# Reviewing a helical minibinder against a fungal phosphotransferase domain protein

A loop tryptophan, next to a group of helices rich in leucine and valine, is the most distinctive residue of this site. The target was an aminoglycoside phosphotransferase domain-containing protein from Sordariomycetes, and the binder was an 81-residue minibinder with three helices. All structures and binding effects described here came from computation, and none was measured.

Target sequence: MDRIISKEELAQATRLAPPFSSPCLLADGKTVVKDGEGVREAEANAMKLVRQHTSIPVPEVYNVYRDADSGHMCIVMEYIDGEQLDKAWPRLSEEQKDKIVQQLRGYFVELRQIKGSFIGGDEAEFNKALVKAWSTNRENDPFTRLLCKIQVEVMSGHEIVMTHNDFDPRNILVRGSDVVAVLDWEFSGFFPEYWEYCKSHWRPAWDSSWMQEDLVGRVLDPYLKEVAVILNTSYTMW

Starting binder: MRRLRRLIERNKKNGEAYLRTLELFIEALKEVIAELEEKVKENPDDEDLKEALKYFEEQLEEIIEIYIEAEERVRRRRRRR

Predicted starting complex, target first:
Amino acid sequence: MDRIISKEELAQATRLAPPFSSPCLLADGKTVVKDGEGVREAEANAMKLVRQHTSIPVPEVYNVYRDADSGHMCIVMEYIDGEQLDKAWPRLSEEQKDKIVQQLRGYFVELRQIKGSFIGGDEAEFNKALVKAWSTNRENDPFTRLLCKIQVEVMSGHEIVMTHNDFDPRNILVRGSDVVAVLDWEFSGFFPEYWEYCKSHWRPAWDSSWMQEDLVGRVLDPYLKEVAVILNTSYTMW
Amino acid sequence: MRRLRRLIERNKKNGEAYLRTLELFIEALKEVIAELEEKVKENPDDEDLKEALKYFEEQLEEIIEIYIEAEERVRRRRRRR
């Protein structure tokens, strides 16, 4: 329960993701460790919160600690065996795809029921923070001023809800037609209700079979005016 | 300053999925335009709102042109098959 992972155990672990910063499966075949400079305690807290309040299959967090030698956070969690949905999707039947879509749709409905606040505030405070961030060092840019005006005037009437913020089939594990895990909560937090839908359109794999079959639109309720606004902020503002 | 065009052009080779994506963006632009039209009626002296409306109207006109070109390309590929 309060397991501290030794350097020897890490040396024997198997990398599960791209080499830059990735979780490792320990030799016991049951335990995943995320460690390194970019790992945050907030990710573990989000996983615990979502697991406690929803039926979403989030890996159980076994321990969170700061490594004494490196000073970096370490998250010790459950390993869940399954196939990434992006790899499975082209081989699934339409019936299997429909079952997976319905499970994911239900999970994101549950997730959005977790209400919260953006740094103690509402959508108006979220907009104020975005406008401030965009305007920094860009005070004289006409396009930046336009986006700030649009954000304040158009983006209103939304609740602040728990958001995964990285919905992508690579973060979904399946076994047949069953969703067995939703992974990678590192960017999660409390955002306006449109954020999940809009963020999923930022850098889509447009040529993927799952994007061609509109997985995002089948799983998430649409926020069309909001995505029109947000697309103008994609690579150029962030 | 053609940020939407740049984003769209990164994906223009994808045929049927590209058309569906353009249809999504057209519908999205129509929704934001409708809301801005209402806000301009309510605030006729707000020149920033008028500028925002004009910006999205121009984007919609541009994306419709892109859609027409893309639809013709898809129809030509269907005929070759």
């Amino acid at each position: 329960m309060d397991r501290i992972i030794s350097k020897e155990e890490l040396a024997q672990a198997t990398r599960l993701a791209p080499p830059f910063s990735s979780p490792c499966l320990l030799a016991d075949g049951k335990t995943v460790v995320k460690d390194g400079e970019g790992v945050r305690e907030a990710e573990a807290n989000a996983m615990k919160l979502v697991r406690q309040h929803t039926s979403i299959p989030v890996p159980e967090v076994y321990n969170v600690y700061r490594d004494a030698d490196s000073g970096h956070m370490c998250i010790v969690m459950e390993y869940i065996d399954g196939e990434q949905l992006d790899k499975a999707w082209p081989r699934l039947s339409e019936e299997q795809k429909d079952k997976i879509v319905q499970q994911l749709r239900g999970y994101f409905v549950e997730l959005r029921q977790i209400k919260g606040s953006f740094i103690g505030g509402d959508e108006a405070e979220f907009n104020k923070a975005l406008v401030k961030a965009w305007s920094t060092n860009r005070e004289n840019d006409p396009f930046t001023r336009l986006l700030c005006k649009i954000q304040v005037e158009v983006m209103s009437g939304h609740e602040i809800v728990m958001t995964h913020n990285d919905f992508d089939p690579r973060n979904i594990l399946v076994r047949g037609s069953d969703v067995v895990a939703v992974l990678d909560w590192e960017f999660s937090g409390f955002f306006p209700e449109y954020w999940e839908y809009c963020k999923s359109h930022w850098r889509p794999a447009w040529d993927s079979s799952w994007m061609q079959e509109d997985l995002v639109g089948r799983v998430l309720d649409p926020y069309l005016k909001e995505v029109a606004v947000i697309l103008n902020t994609s690579y150029t503002m962030w | 300053m053609r940020r939407l065009r740049r984003l769209i052009e990164r994906n223009k080779k994808n045929g049927e999925a590209y058309l569906r994506t353009l249809e999504l963006f057209i519908e999205a632009l129509k929704e934001v335009i409708a809301e801005l039209e209402e806000k301009v009626k309510e605030n006729p002296d707000d020149e920033d709102l008028k500028e925002a409306l004009k910006y999205f109207e121009e984007q919609l006109e541009e994306i419709i042109e892109i859609y027409i070109e893309a639809e013709e390309r898809v129809r030509r590929r269907r005929r070759r098959r």

At the start, binder helices 1 and 2 met that tryptophan, target W206. Helix 2 continued past target L224, K225 and A228, while helix 3 lay against target F143, L146, K149 and I150. Each variant was compared with the baseline, the best design up to that point.

## 1. L29Y

Binder L29, in helix 2, only grazed target A228. With tyrosine there, predicted affinity was higher. Y29 rested against A228 and hydrogen-bonded to target N232, while binder Q59 lost its own bond to N232 and binder F56 gained contact with A228. The larger aromatic side chain probably filled space that leucine left open beside the small alanine. L29Y entered the baseline.

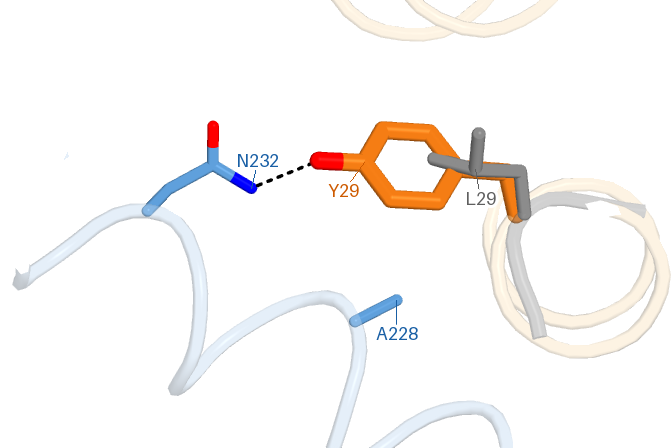
Binder edit L29Y beside target A228 and N232, with the old side chain in gray, the new one in orange and target residues in blue. Dashes in these pictures mark polar contacts in a single prediction; the description keeps to bonds found in a majority of the models.

## 2. N11E + K39S

Binder N11, in helix 1, touched target W206, and K39, in helix 2, lay against target E153 and hydrogen-bonded to its backbone. The pair was predicted to weaken binding greatly. The complex could not be modelled reliably, so the new contacts were unknown. A charge beside the tryptophan or the loss of lysine's reach could have been responsible, and neither edit was kept.

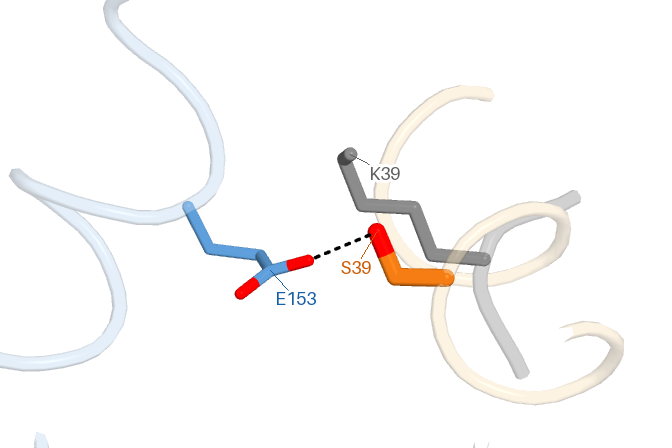
Binder edit K39S near target E153.

## 3. L49W + Y55R

Both positions were in helix 3. Binder L49 touched target K149 and E153, while Y55 contacted target F143 and L146 and hydrogen-bonded to N232. Predicted binding was improved. W49 retained the leucine's partners and extended to target I150 and V154, whereas R55 kept only F143. A broad indole covering nonpolar side chains and the stems of charged ones was a plausible source of the gain, although the edits were not separated. Both were carried forward.

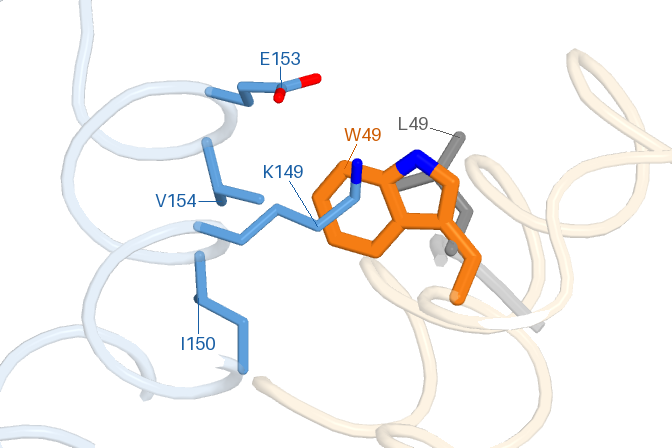
Binder edit L49W with target K149, I150, E153 and V154.

## 4. A28S

Binder A28, in helix 2, sat against target L224 and A228. Serine was predicted to be neutral. It kept both contacts and added a hydrogen bond to the L224 backbone, while binder F25 lost touch with target W206. The new bond may only have repaid the cost of taking a hydroxyl out of water. The baseline kept alanine.

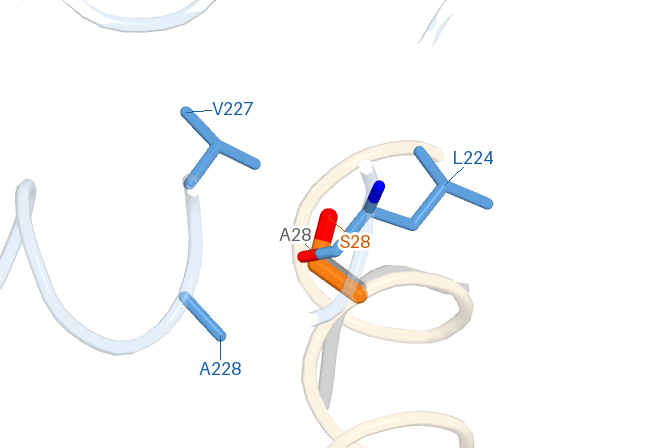
Binder edit A28S with target L224, V227 and A228.

## 5. E27R + L36Y

In helix 2, binder E27 skimmed target L224, and L36 contacted target I150. Predicted affinity was much lower for this variant. R27 and Y36 had the same partners as the residues they replaced, but the hydrogen bonds from binder Y29 to target N232 and from binder K39 to target E153 disappeared. Tyrosine's bulk may have disturbed the fit, though the contacts did not explain so large a loss or exclude the charge reversal. Both edits were dropped.

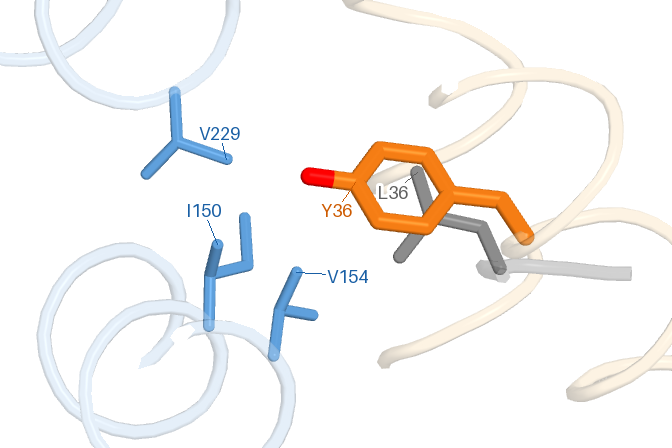
Binder edit L36Y with target I150, V154 and V229.

## 6. Y29W + E35Q

Binder Y29 hydrogen-bonded to target N232, and E35, further along helix 2, touched target V154 and formed a salt bridge with K225. Predicted binding was essentially unchanged. W29 lay against target A228 and L231, and Q35 against V154 and K225. Either the two polar interactions contributed little or the new packing offset their loss. The baseline stayed as it was.

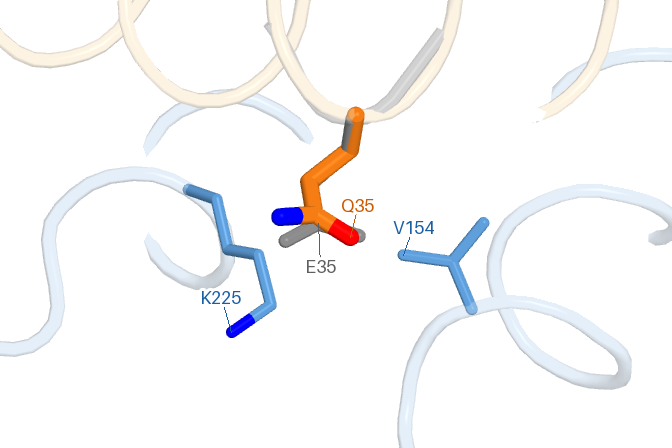
Binder edit E35Q with target V154 and K225.

## 7. R20G + Q59E

Binder R20, in helix 2, contacted target D214, while Q59, in helix 3, lay at the fringe of target F143 and N232. Together the edits were predicted to be neutral. The backbones of G20 and binder L19 hydrogen-bonded to target Q212, and E59 remained marginal near N232. Binder E35 lost its salt bridge and K39 its hydrogen bond, suggesting that these were dispensable or compensated. The pair was not adopted.

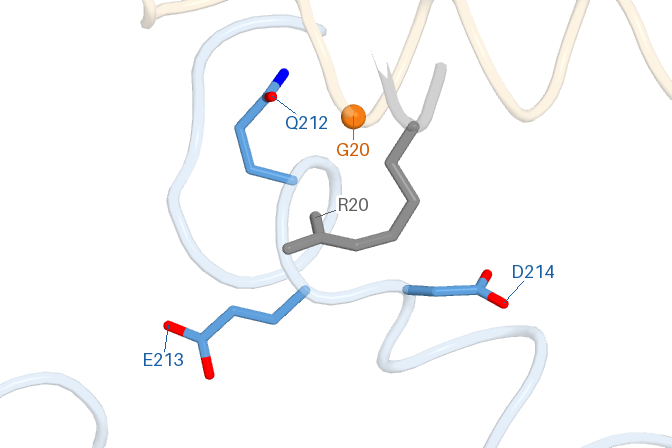
Binder edit R20G near target Q212, E213 and D214.

## 8. A28L

Binder A28 was in contact with target L224 and A228. Enlarging it to leucine left predicted affinity about the same. L28 also reached target V227, while the salt bridge from binder E35 to target K225 was lost. This pose apparently had room for a larger side chain without rewarding it, and alanine stayed.

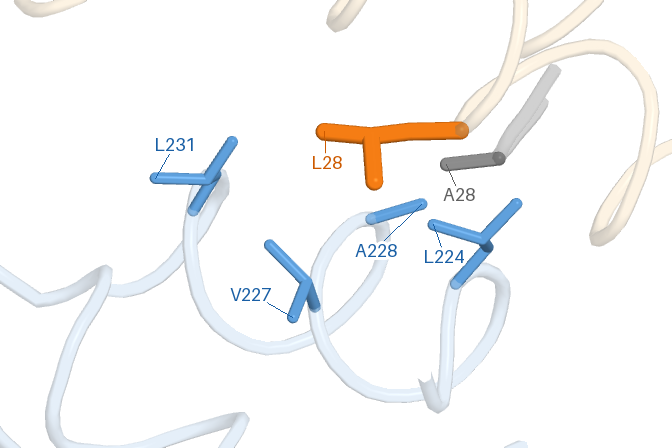
Binder edit A28L with target L224, V227, A228 and L231.

## 9. M1K + W49Q

Binder M1, at the N-terminus, touched target F143 and N232, and W49 covered target K149, I150, E153 and V154. The combination was predicted to be strongly deleterious. No dependable binding geometry emerged. Glutamine would offer much less nonpolar surface than tryptophan, a likely cost, but the lysine could also have contributed. Neither edit was retained.

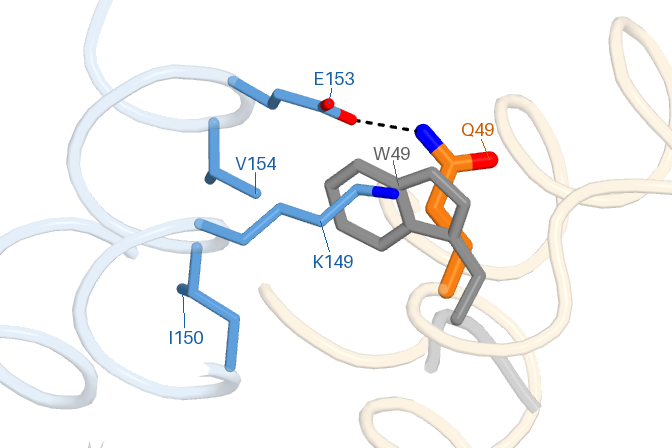
Binder edit W49Q with target K149, I150, E153 and V154.

## 10. E51N

Binder E51, in helix 3, leaned on target L146. Predicted binding was unchanged with asparagine. The shorter side chain hardly reached L146, which suggested that neither this contact nor the negative charge mattered much. E51 remained in the baseline.

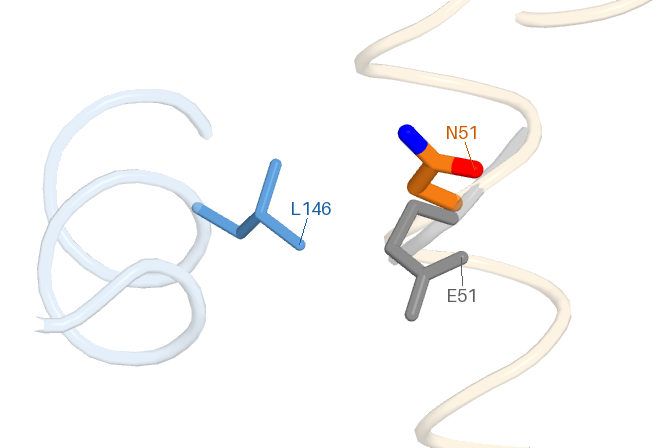
Binder edit E51N beside target L146.

## 11. Y29F

This edit removed the hydroxyl through which binder Y29 bonded to target N232. It was predicted to be neutral. F29 settled against target A228 instead. Along with the tryptophan in variant 6, this pointed to aromatic bulk, more than the hydrogen bond, as the likely advantage over leucine. Tyrosine was kept.

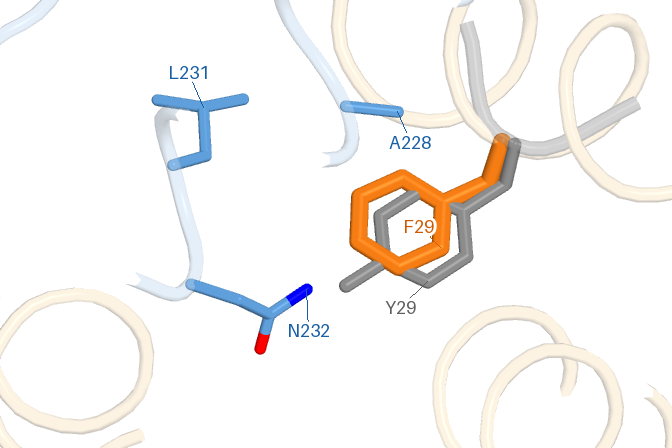
Binder edit Y29F with target A228, L231 and N232.

## 12. E35K + W49V

Binder E35 touched target V154 and paired with K225, while W49 spanned target K149, I150, E153 and V154. Predicted binding was sharply reduced. The binder's placement was too uncertain to assign contacts. Lysine could have been repelled by K225, and valine was probably too short to cover the tryptophan's patch. This echoed variant 9, though again a second edit clouded the cause. Both edits were discarded.

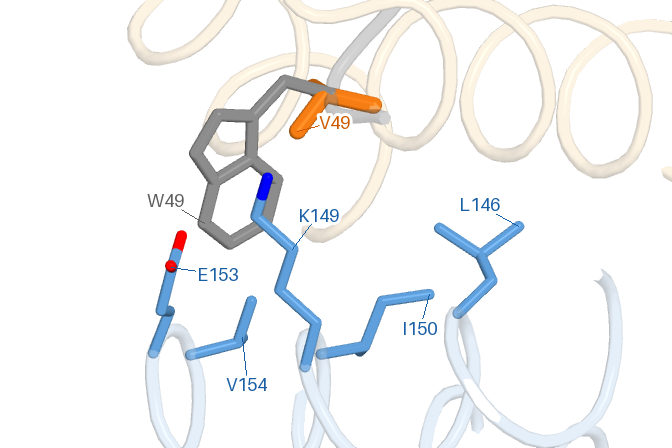
Binder edit W49V with target L146, K149, I150, E153 and V154.

## 13. E35Y + D46S

Binder E35 contacted target V154 and formed a salt bridge with K225, and D46, in the loop before helix 3, formed one with target K149. The edits were predicted to weaken binding. Y35 lay against V154 and K225 and hydrogen-bonded to the target E153 backbone, but S46 had no stable partner. Binder L36 also lost target I150, and K39 lost its bond to E153. Since the K225 bridge had vanished in neutral variants, the missing K149 bridge or crowding by tyrosine seemed likelier causes. The baseline was retained.

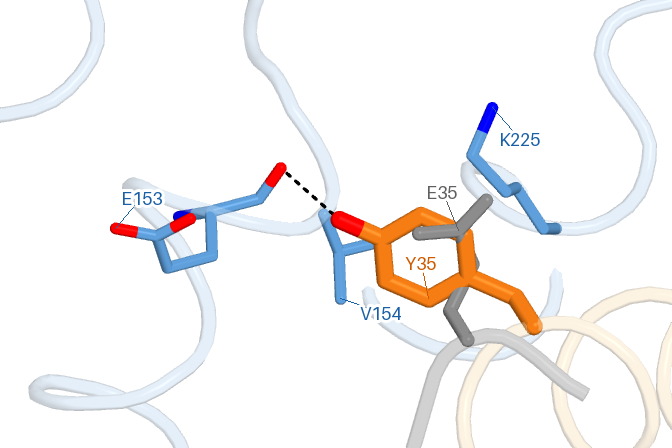
Binder edit E35Y with target E153, V154 and K225.

## 14. R20G + L24E

In helix 2, binder R20 touched target D214, and L24 touched target H201. Predicted affinity was higher with the pair. The binder shifted, leaving G20 without a lasting contact and E24 against target L224. Binder T21 and F25 left target W206, while binder R3 hydrogen-bonded to the target W202 backbone and met L231, and binder L4 reached target A228.

The gain probably arose from this closer engagement of the N-terminal end. R20G had been part of neutral variant 7, but neither edit was tested alone. Both joined the baseline.

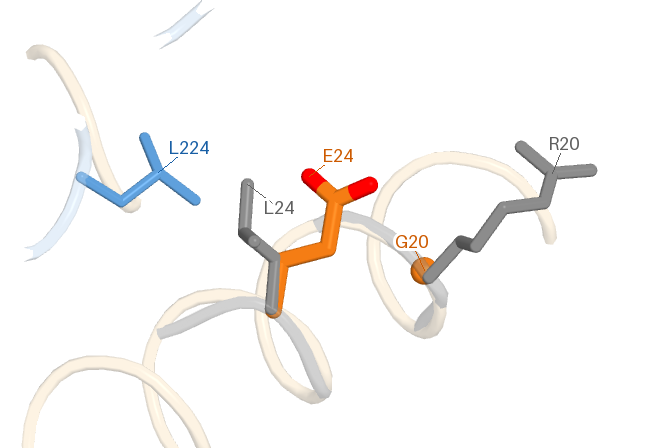
Binder edits L24E and R20G near target L224, with the old binder superimposed on the new pose.

## 15. A28S

In the shifted baseline, binder A28 contacted target L224. Serine was predicted to weaken binding substantially. It bonded to the L224 backbone, as in variant 4, but this time the pose moved, and binder L4 lost target A228, L231 and N232. New hydrogen bonds from binder N14 to target Q212 and from binder E24 to target Y197 evidently did not compensate. Serine's effect therefore seemed to depend on the surrounding pose, and alanine was kept.

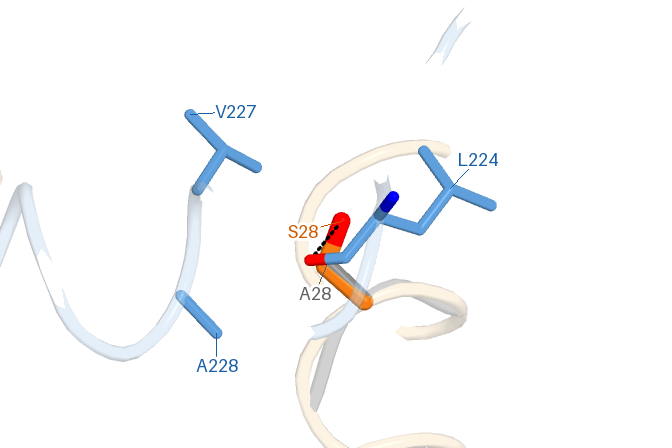
Binder edit A28S with target L224, V227 and A228, with the old binder overlaid on the new pose.

## What this target asked of a binder

The best design was variant 14, carrying R20G + L24E + L29Y + L49W + Y55R. Its predicted binding was greatly improved over the start, and its interface was modelled with confidence.

Final binder: MRRLRRLIERNKKNGEAYLGTLEEFIEAYKEVIAELEEKVKENPDDEDWKEALKRFEEQLEEIIEIYIEAEERVRRRRRRR

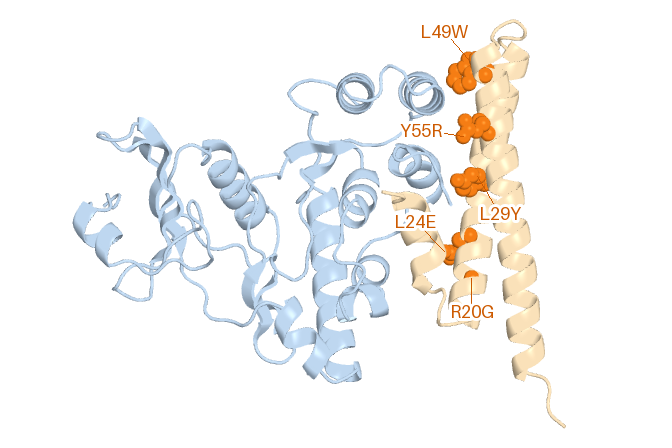
The whole final complex, with the target in pale blue, the binder in pale orange and side chains that differ from the start as orange spheres.

The predictions favored broad side chains at two binder positions: tryptophan at 49, over target K149, I150, E153 and V154, and an aromatic ring at 29, beside target A228. Nonpolar binder L4, L7, F25, V32, L36 and F56 completed the modelled core, with L4 against target A228 and L231 and L7 against W206. Around it, binder D46 and D48 paired with target K149, and binder R3 bonded to the target W202 backbone. Of these supporting residues, only L36 and D46 were edited, each alongside another change.

The predictions argued against serine at binder position 28 in the final pose. Less directly, because the edits came in pairs, they disfavored shrinking W49, enlarging L36, or removing the charge of D46, as well as combining N11E with K39S. Binder position 51 appeared tolerant. Overall, the models favored covering the target's nonpolar patches and keeping the N-terminal end engaged, while an extra hydrogen bond alone was a poor guide to predicted affinity.